Fitting an antibody to a Microviridae nonstructural protein

A protein surface that mixes oily side chains, charges and exposed backbone poses a chemical problem. Covering the oily parts is usually favorable, but each polar group buried along with them gives up water and needs a new partner. The site here is such a mixture, spread over helices, a strand and loops of a nonstructural protein from an unclassified member of the Microviridae.

The target sequence, which may be a single domain of that protein: MILQIFSVRDVQAEAFMQPFFAPAIGAALRSLTDAVNDEKHEFSKHSSDYTLYHLGSFDDNTGMVIPEDTPKRIISCLELVMKTTN

The starting antibody Fv: VH: QVQLVQSGAEVKKPGASVKVSCKASGYNFTNSLINWVRQATGQGLEWMGGMYPKHGDAGYAQKFQGRVTMTTNTAISTAYMELSSLRSEDTAVYYCVRRTNDFEGDYLIVVLDPWGQGTLVTVSS VL: QSVLTQPPSASGTPGQRVTISCSGSSSNDDIYDISWYQQLPGTAPKLLIYSTNKRPSGVPDRFSGSKSGTSASLAIGGLQSEDEADYYCAAFLLGGESSWVFGGGTRLTVL

All structures and changes in binding here come from prediction, not measurement. Residues are numbered sequentially along each chain, not by an antibody scheme. Each mutant is built from and compared with the best design so far, called the parent.

Q: What does heavy-chain G50->R do?

A: It is predicted to leave binding about the same, so the parent stays. The glycine in CDR-H2 only grazes target L78. Arginine reaches far enough to lie against target L78 and E79 and form a salt bridge with E79. The cost of stripping water from the new charge may cancel what these contacts offer.

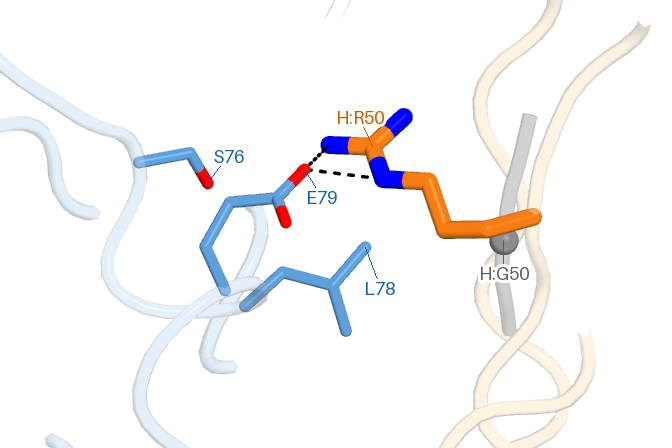
Heavy-chain G50->R near target S76, L78 and E79, with the old side chain in gray, the new one in orange and target residues in blue. Only one of the repeated predictions is pictured each time, with dashes for its possible hydrogen bonds; a bond that most other predictions lack is treated as absent in the text.

Q: How does light-chain F92->D fare?

A: This mutation is predicted to weaken binding greatly and is dropped. The phenylalanine in CDR-L3 rests on target I75, which aspartate hardly reaches. Nearby, light-chain G95 and S99 lose their hydrogen bonds to target I74 and E79. A short, charged side chain is probably a poor partner for isoleucine and a poor support for the loop.

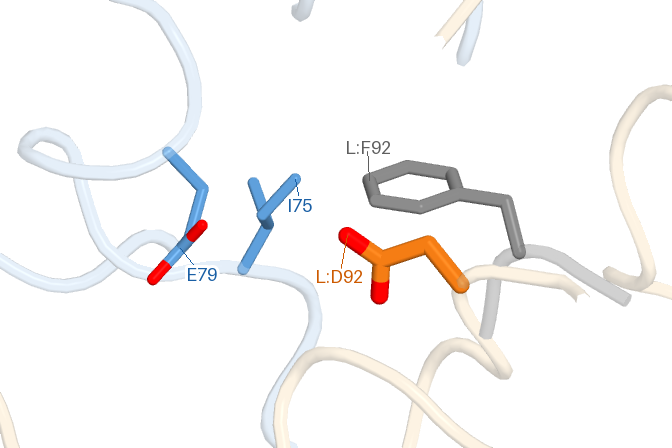
Light-chain F92->D beside target I75 and E79.

Q: What about light-chain L94->G, in the same loop?

A: Predicted binding holds steady, and the parent keeps its leucine. That side chain covers target I74 and I75, whereas glycine makes a backbone hydrogen bond with target S76. Hydrogen bonds also appear between CDR-H2 and the target, and these gains may offset the lost packing.

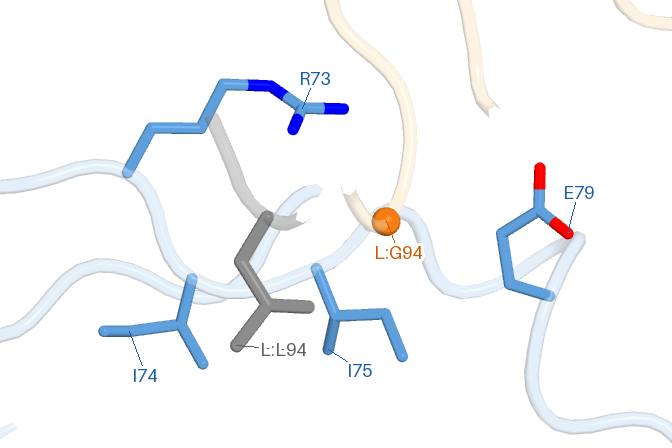
Light-chain L94->G with target R73, I74, I75 and E79, the old binder overlaid on the new pose.

Q: What happens with heavy-chain R99->M?

A: Binding is predicted to weaken sharply, so arginine stays. From CDR-H3, it forms a salt bridge with target E79 and a hydrogen bond to that residue's backbone. Methionine is also long but can do neither, which likely leaves the acid poorly matched. New salt bridges elsewhere do not rescue the mutant.

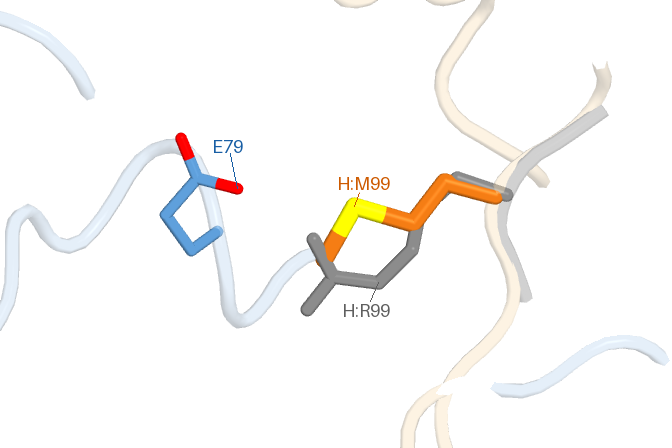
Heavy-chain R99->M next to target E79.

Q: What is the effect of heavy-chain N31->G?

A: Little change in binding is predicted, and the mutation is not kept. This CDR-H1 asparagine leans on target K83 and pairs with it backbone to backbone. Glycine loses the packing but preserves the pairing and extends it to target T84, suggesting that the main chain does much of the work here.

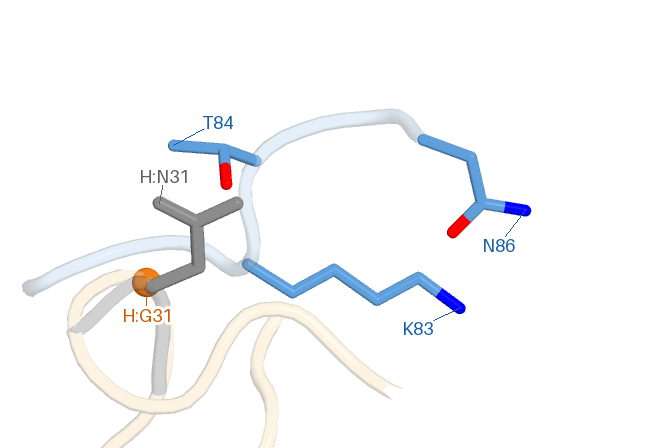
Heavy-chain N31->G alongside target K83, T84 and N86.

Q: And the same swap in CDR-H3, heavy-chain N101->G?

A: It is predicted to strengthen binding, and this mutant becomes the parent. Asparagine hydrogen-bonds to the backbone of target E79 and V81, while glycine only skims target M82, K83 and T84. Elsewhere, heavy-chain L108 now meets target M82, and light-chain F92 meets target E79. Removing the side chain may let its neighbors settle into a fit worth more than the lost hydrogen bonds.

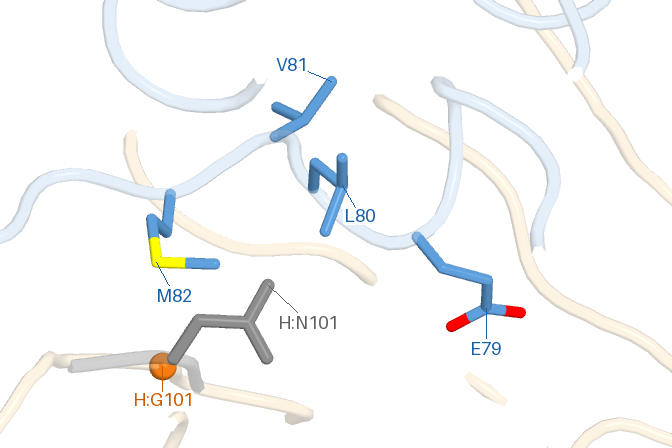
Heavy-chain N101->G by target E79, L80, V81 and M82.

Q: What comes of light-chain G95->A?

A: The added methyl group is predicted to weaken binding, so glycine remains. Both residues make the same backbone hydrogen bond with target I74, and the contacts do not explain the difference. Perhaps CDR-L3 needs a backbone shape that glycine adopts more easily.

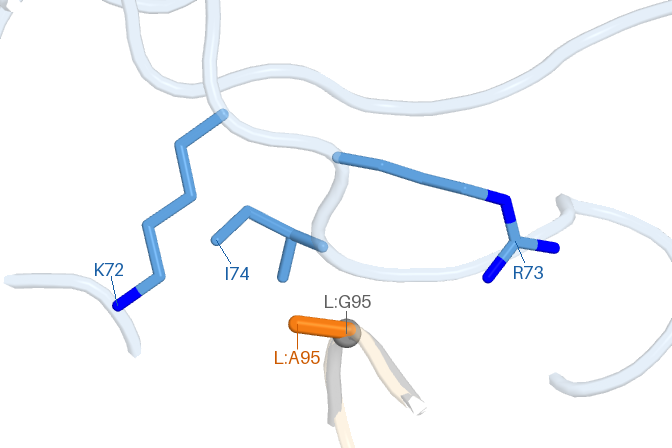
Light-chain G95->A near target K72, R73 and I74.

Q: How does heavy-chain R99->K compare with the parent?

A: The two are about level in predicted binding, and arginine is retained. Lysine reproduces both the salt bridge to target E79 and the hydrogen bond to its backbone. Set beside the methionine result, this suggests that the position needs a positive hydrogen-bond donor on a long side chain.

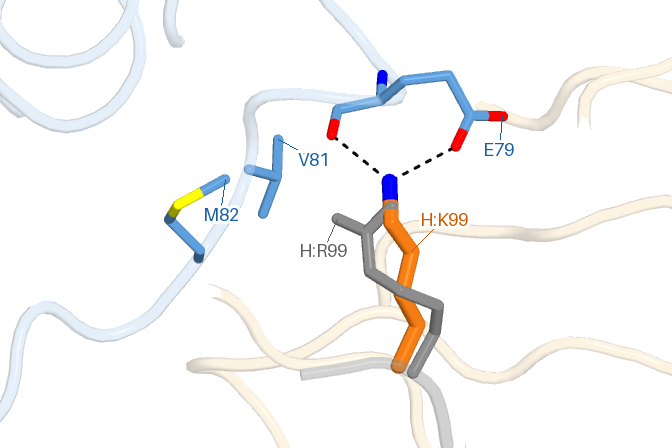
Heavy-chain R99->K with target E79, V81 and M82.

Q: What about heavy-chain R99->F?

A: Phenylalanine is predicted to weaken binding severely and is discarded. The modelled complex is too uncertain for its contacts to be read. Still, an uncharged ring cannot replace arginine's salt bridge with target E79, and its bulk may add to the trouble.

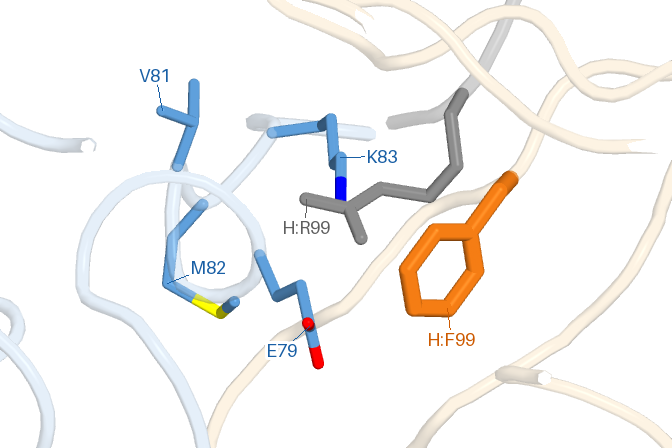
Heavy-chain R99->F with target E79, V81, M82 and K83.

Q: What does heavy-chain G101->E do?

A: Predicted binding weakens by a wide margin, so glycine stays. Where glycine makes only glancing contact, glutamate presses against target L80 and V81 and hydrogen-bonds to the V81 backbone. Other packing is lost, including that of heavy-chain F103 on target M82. A charged side chain here seems to crowd the interface.

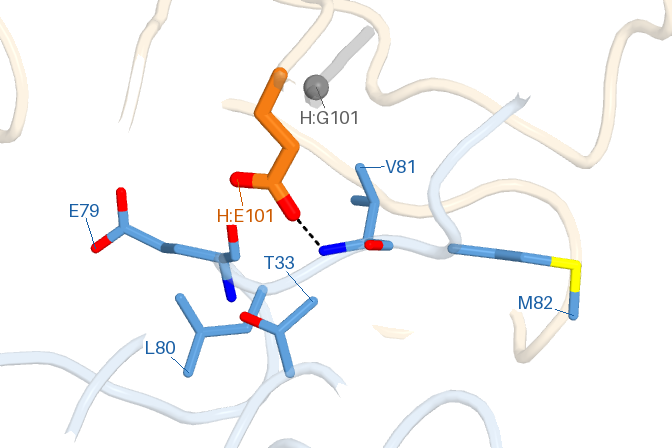
Heavy-chain G101->E among target T33, E79, L80, V81 and M82.

Q: Next door, how does heavy-chain D102->S fare?

A: It makes no appreciable difference to predicted binding and is not carried forward. Aspartate just brushes target M82 and T84, and serine just brushes M82. With so little contact, the charge probably contributes little in this parent.

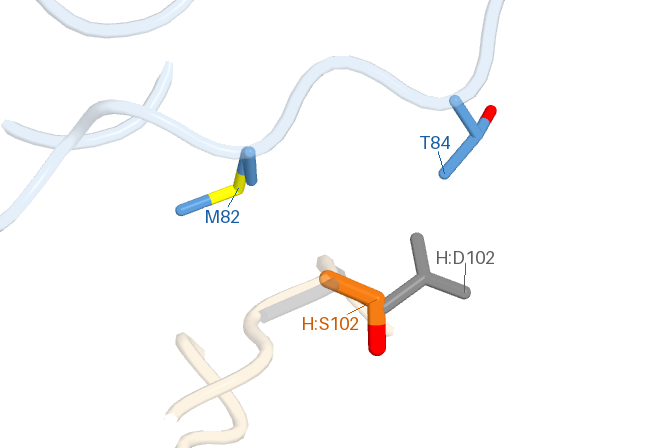
Heavy-chain D102->S near target M82 and T84.

Q: What happens with heavy-chain Y52->E?

A: Binding is predicted to strengthen, making this the new parent. The CDR-H2 tyrosine sits against target V81, while glutamate sits against both L78 and V81. No salt bridge appears, so the gain may come from shape: glutamate's flexible carbon stem could fit these nonpolar residues better than a rigid ring does.

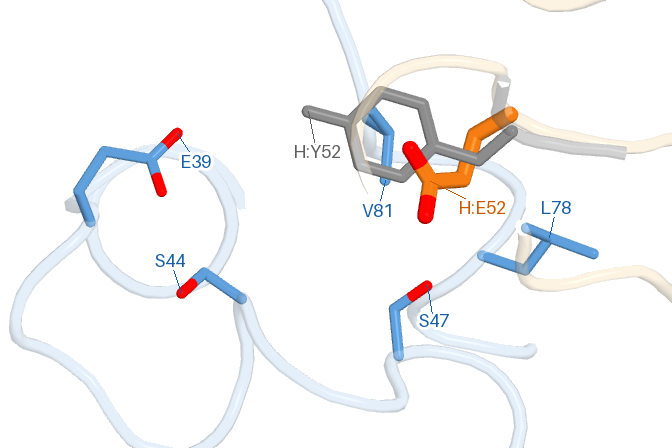
Heavy-chain Y52->E with target E39, S44, S47, L78 and V81.

Q: What is the combined effect of heavy-chain N31->D/R99->Q/F103->V?

A: The set is predicted to weaken binding greatly and is rejected. The antibody shifts on the target. Heavy-chain D31 lies on target L78 instead of pairing with K83, and heavy-chain Q99 lacks the salt bridge to target E79. Heavy-chain F103 spans target L29, R30, T33 and M82, whereas valine reaches L29 and L80. The lost charge fits the earlier results at heavy-chain position 99, but the blame cannot be divided.

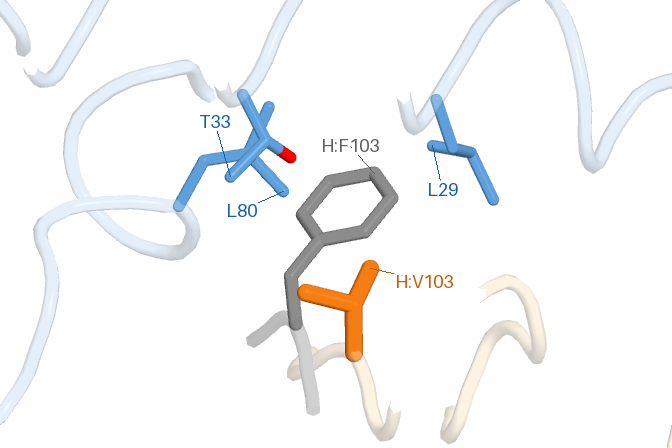
Heavy-chain F103->V with target L29, T33 and L80, the old binder overlaid on the new pose.

Q: What does heavy-chain E52->H change?

A: Histidine is predicted to weaken binding, so glutamate is kept. Like the original tyrosine, it packs against target V81 but not L78. That both rings trail glutamate supports the idea that a slim, flexible side chain suits this spot, though a role for charge remains possible.

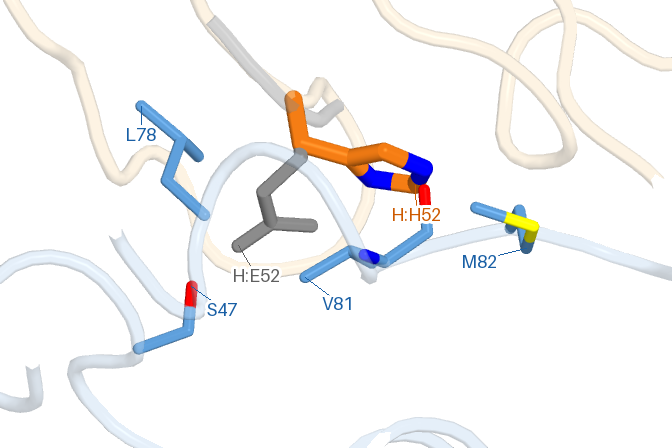
Heavy-chain E52->H beside target S47, L78, V81 and M82.

Q: How about heavy-chain H55->Y?

A: Predicted binding is essentially unchanged, and the parent stands. This CDR-H2 histidine hydrogen-bonds to the backbone of target S44, while tyrosine lies across S44 and K45. Heavy-chain D102 also picks up contacts with target T84 and T85. The exchange looks like an even trade.

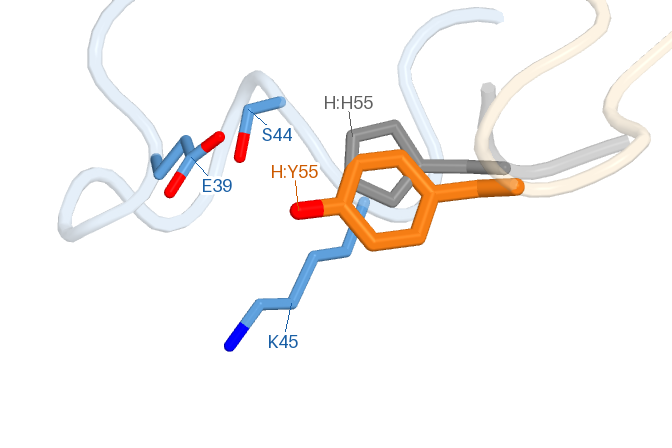
Heavy-chain H55->Y near target E39, S44 and K45.

Q: What comes of heavy-chain L33->Y/K54->V/G59->S?

A: Together they are predicted to weaken binding sharply, and none is kept. In CDR-H1, tyrosine replaces a lightly touching leucine and hydrogen-bonds to the target backbone from L78 to V81. Valine meets target V81 but gives up lysine's salt bridge to target E39. Serine, like the glycine before it, scarcely contacts the target. Heavy-chain H55 and D57 also lose contacts, so CDR-H2 may be displaced, though no single mutation can be held responsible.

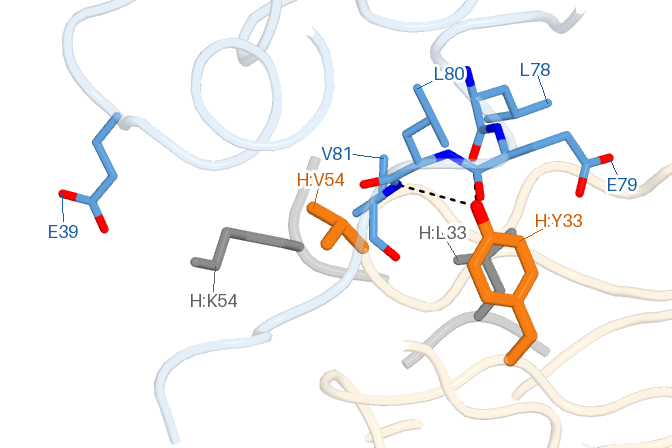
Heavy-chain L33->Y/K54->V with target E39 and L78 through V81.

Q: How does heavy-chain G101->H/G105->A fare together with light-chain G96->H?

A: This mutant is predicted to bind far more weakly and is set aside. Heavy-chain A105 and light-chain H96 keep the glycines' backbone hydrogen bonds to target R30 and R73, respectively. Heavy-chain H101 adds contacts along target E79 to M82, while heavy-chain N31 loses its pairing with target K83 and heavy-chain F103 leaves target M82. This resembles the crowding suspected with heavy-chain E101, although the other glycines may matter too.

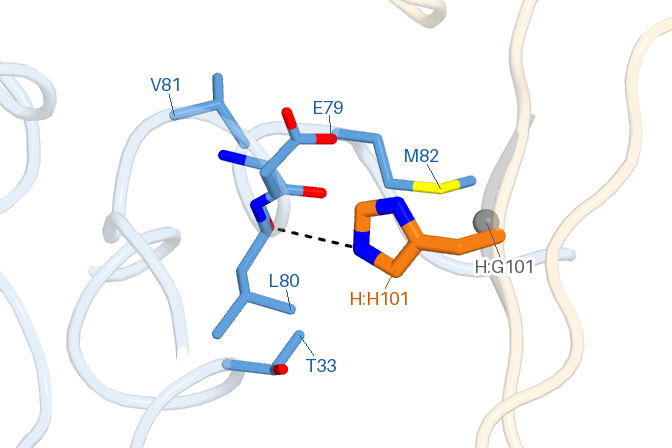
Heavy-chain G101->H among target T33, E79, L80, V81 and M82.

Q: What about heavy-chain H55->Y/D57->Q together with light-chain S99->P?

A: The combination is predicted to strengthen binding and becomes the parent. Tyrosine again trades a hydrogen bond for packing against target S44 and K45. Glutamine gives up aspartate's hydrogen bonds to target S47, but still engages H46 and S48 and also reaches K45. In CDR-L3, proline rests against target E79, to which serine donates a hydrogen bond. Since the tyrosine alone is neutral, the gain probably requires one or both of the other mutations, possibly in concert with it.

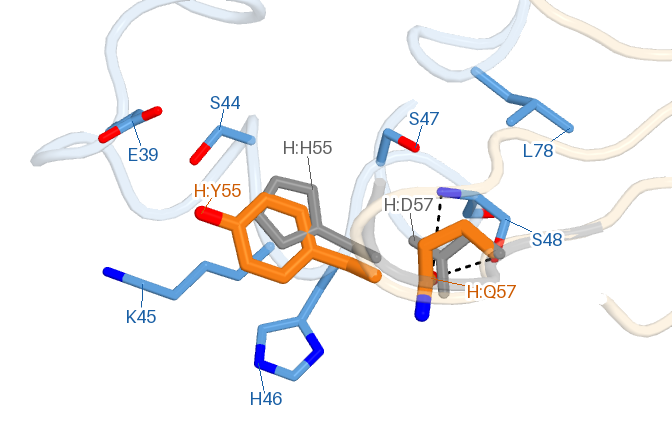
Heavy-chain H55->Y/D57->Q with target E39, S44 through S48, and L78.

That mutant is the best design overall. It carries heavy-chain Y52->E/H55->Y/D57->Q/N101->G and light-chain S99->P. It is predicted to bind far more strongly than the starting antibody, and its interface is modelled with confidence.

The final sequence: VH: QVQLVQSGAEVKKPGASVKVSCKASGYNFTNSLINWVRQATGQGLEWMGGMEPKYGQAGYAQKFQGRVTMTTNTAISTAYMELSSLRSEDTAVYYCVRRTGDFEGDYLIVVLDPWGQGTLVTVSS VL: QSVLTQPPSASGTPGQRVTISCSGSSSNDDIYDISWYQQLPGTAPKLLIYSTNKRPSGVPDRFSGSKSGTSASLAIGGLQSEDEADYYCAAFLLGGESPWVFGGGTRLTVL

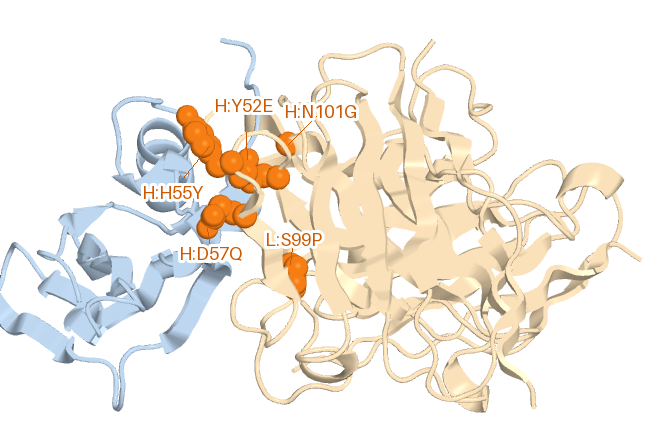
The whole final complex, with the target in pale blue, the antibody in pale orange and the side chains that differ from the start as orange spheres.

So what does this target want from a binder? The predictions most clearly favor a long, positive side chain at heavy-chain position 99, arginine or lysine, to pair with target E79. Nearby they favor glycine at heavy-chain position 101, apparently to leave room along target E79 to M82. Against the target strand, they prefer light-chain F92 on I75 and light-chain G95 paired with the I74 backbone. The side chains of light-chain L94 and heavy-chain N31 and D102 appear more negotiable.

In CDR-H2, the predictions favor glutamate over either ring tried at heavy-chain position 52, against target L78 and V81. Heavy-chain Y55 and Q57, along target S44 to S48, are supported as a group with light-chain P99. The best design also keeps heavy-chain K54 paired with target E39, and heavy-chain F103 spread over target L29, R30, T33 and M82, though neither is tested alone.

The changes to avoid are removing the positive charge opposite target E79, placing an acid against target I75, and building out the glycines at heavy-chain position 101 or light-chain position 95. Extra contacts at one residue are an unreliable guide here, because the predictions appear to favor side chains that let the surrounding loops keep their fit.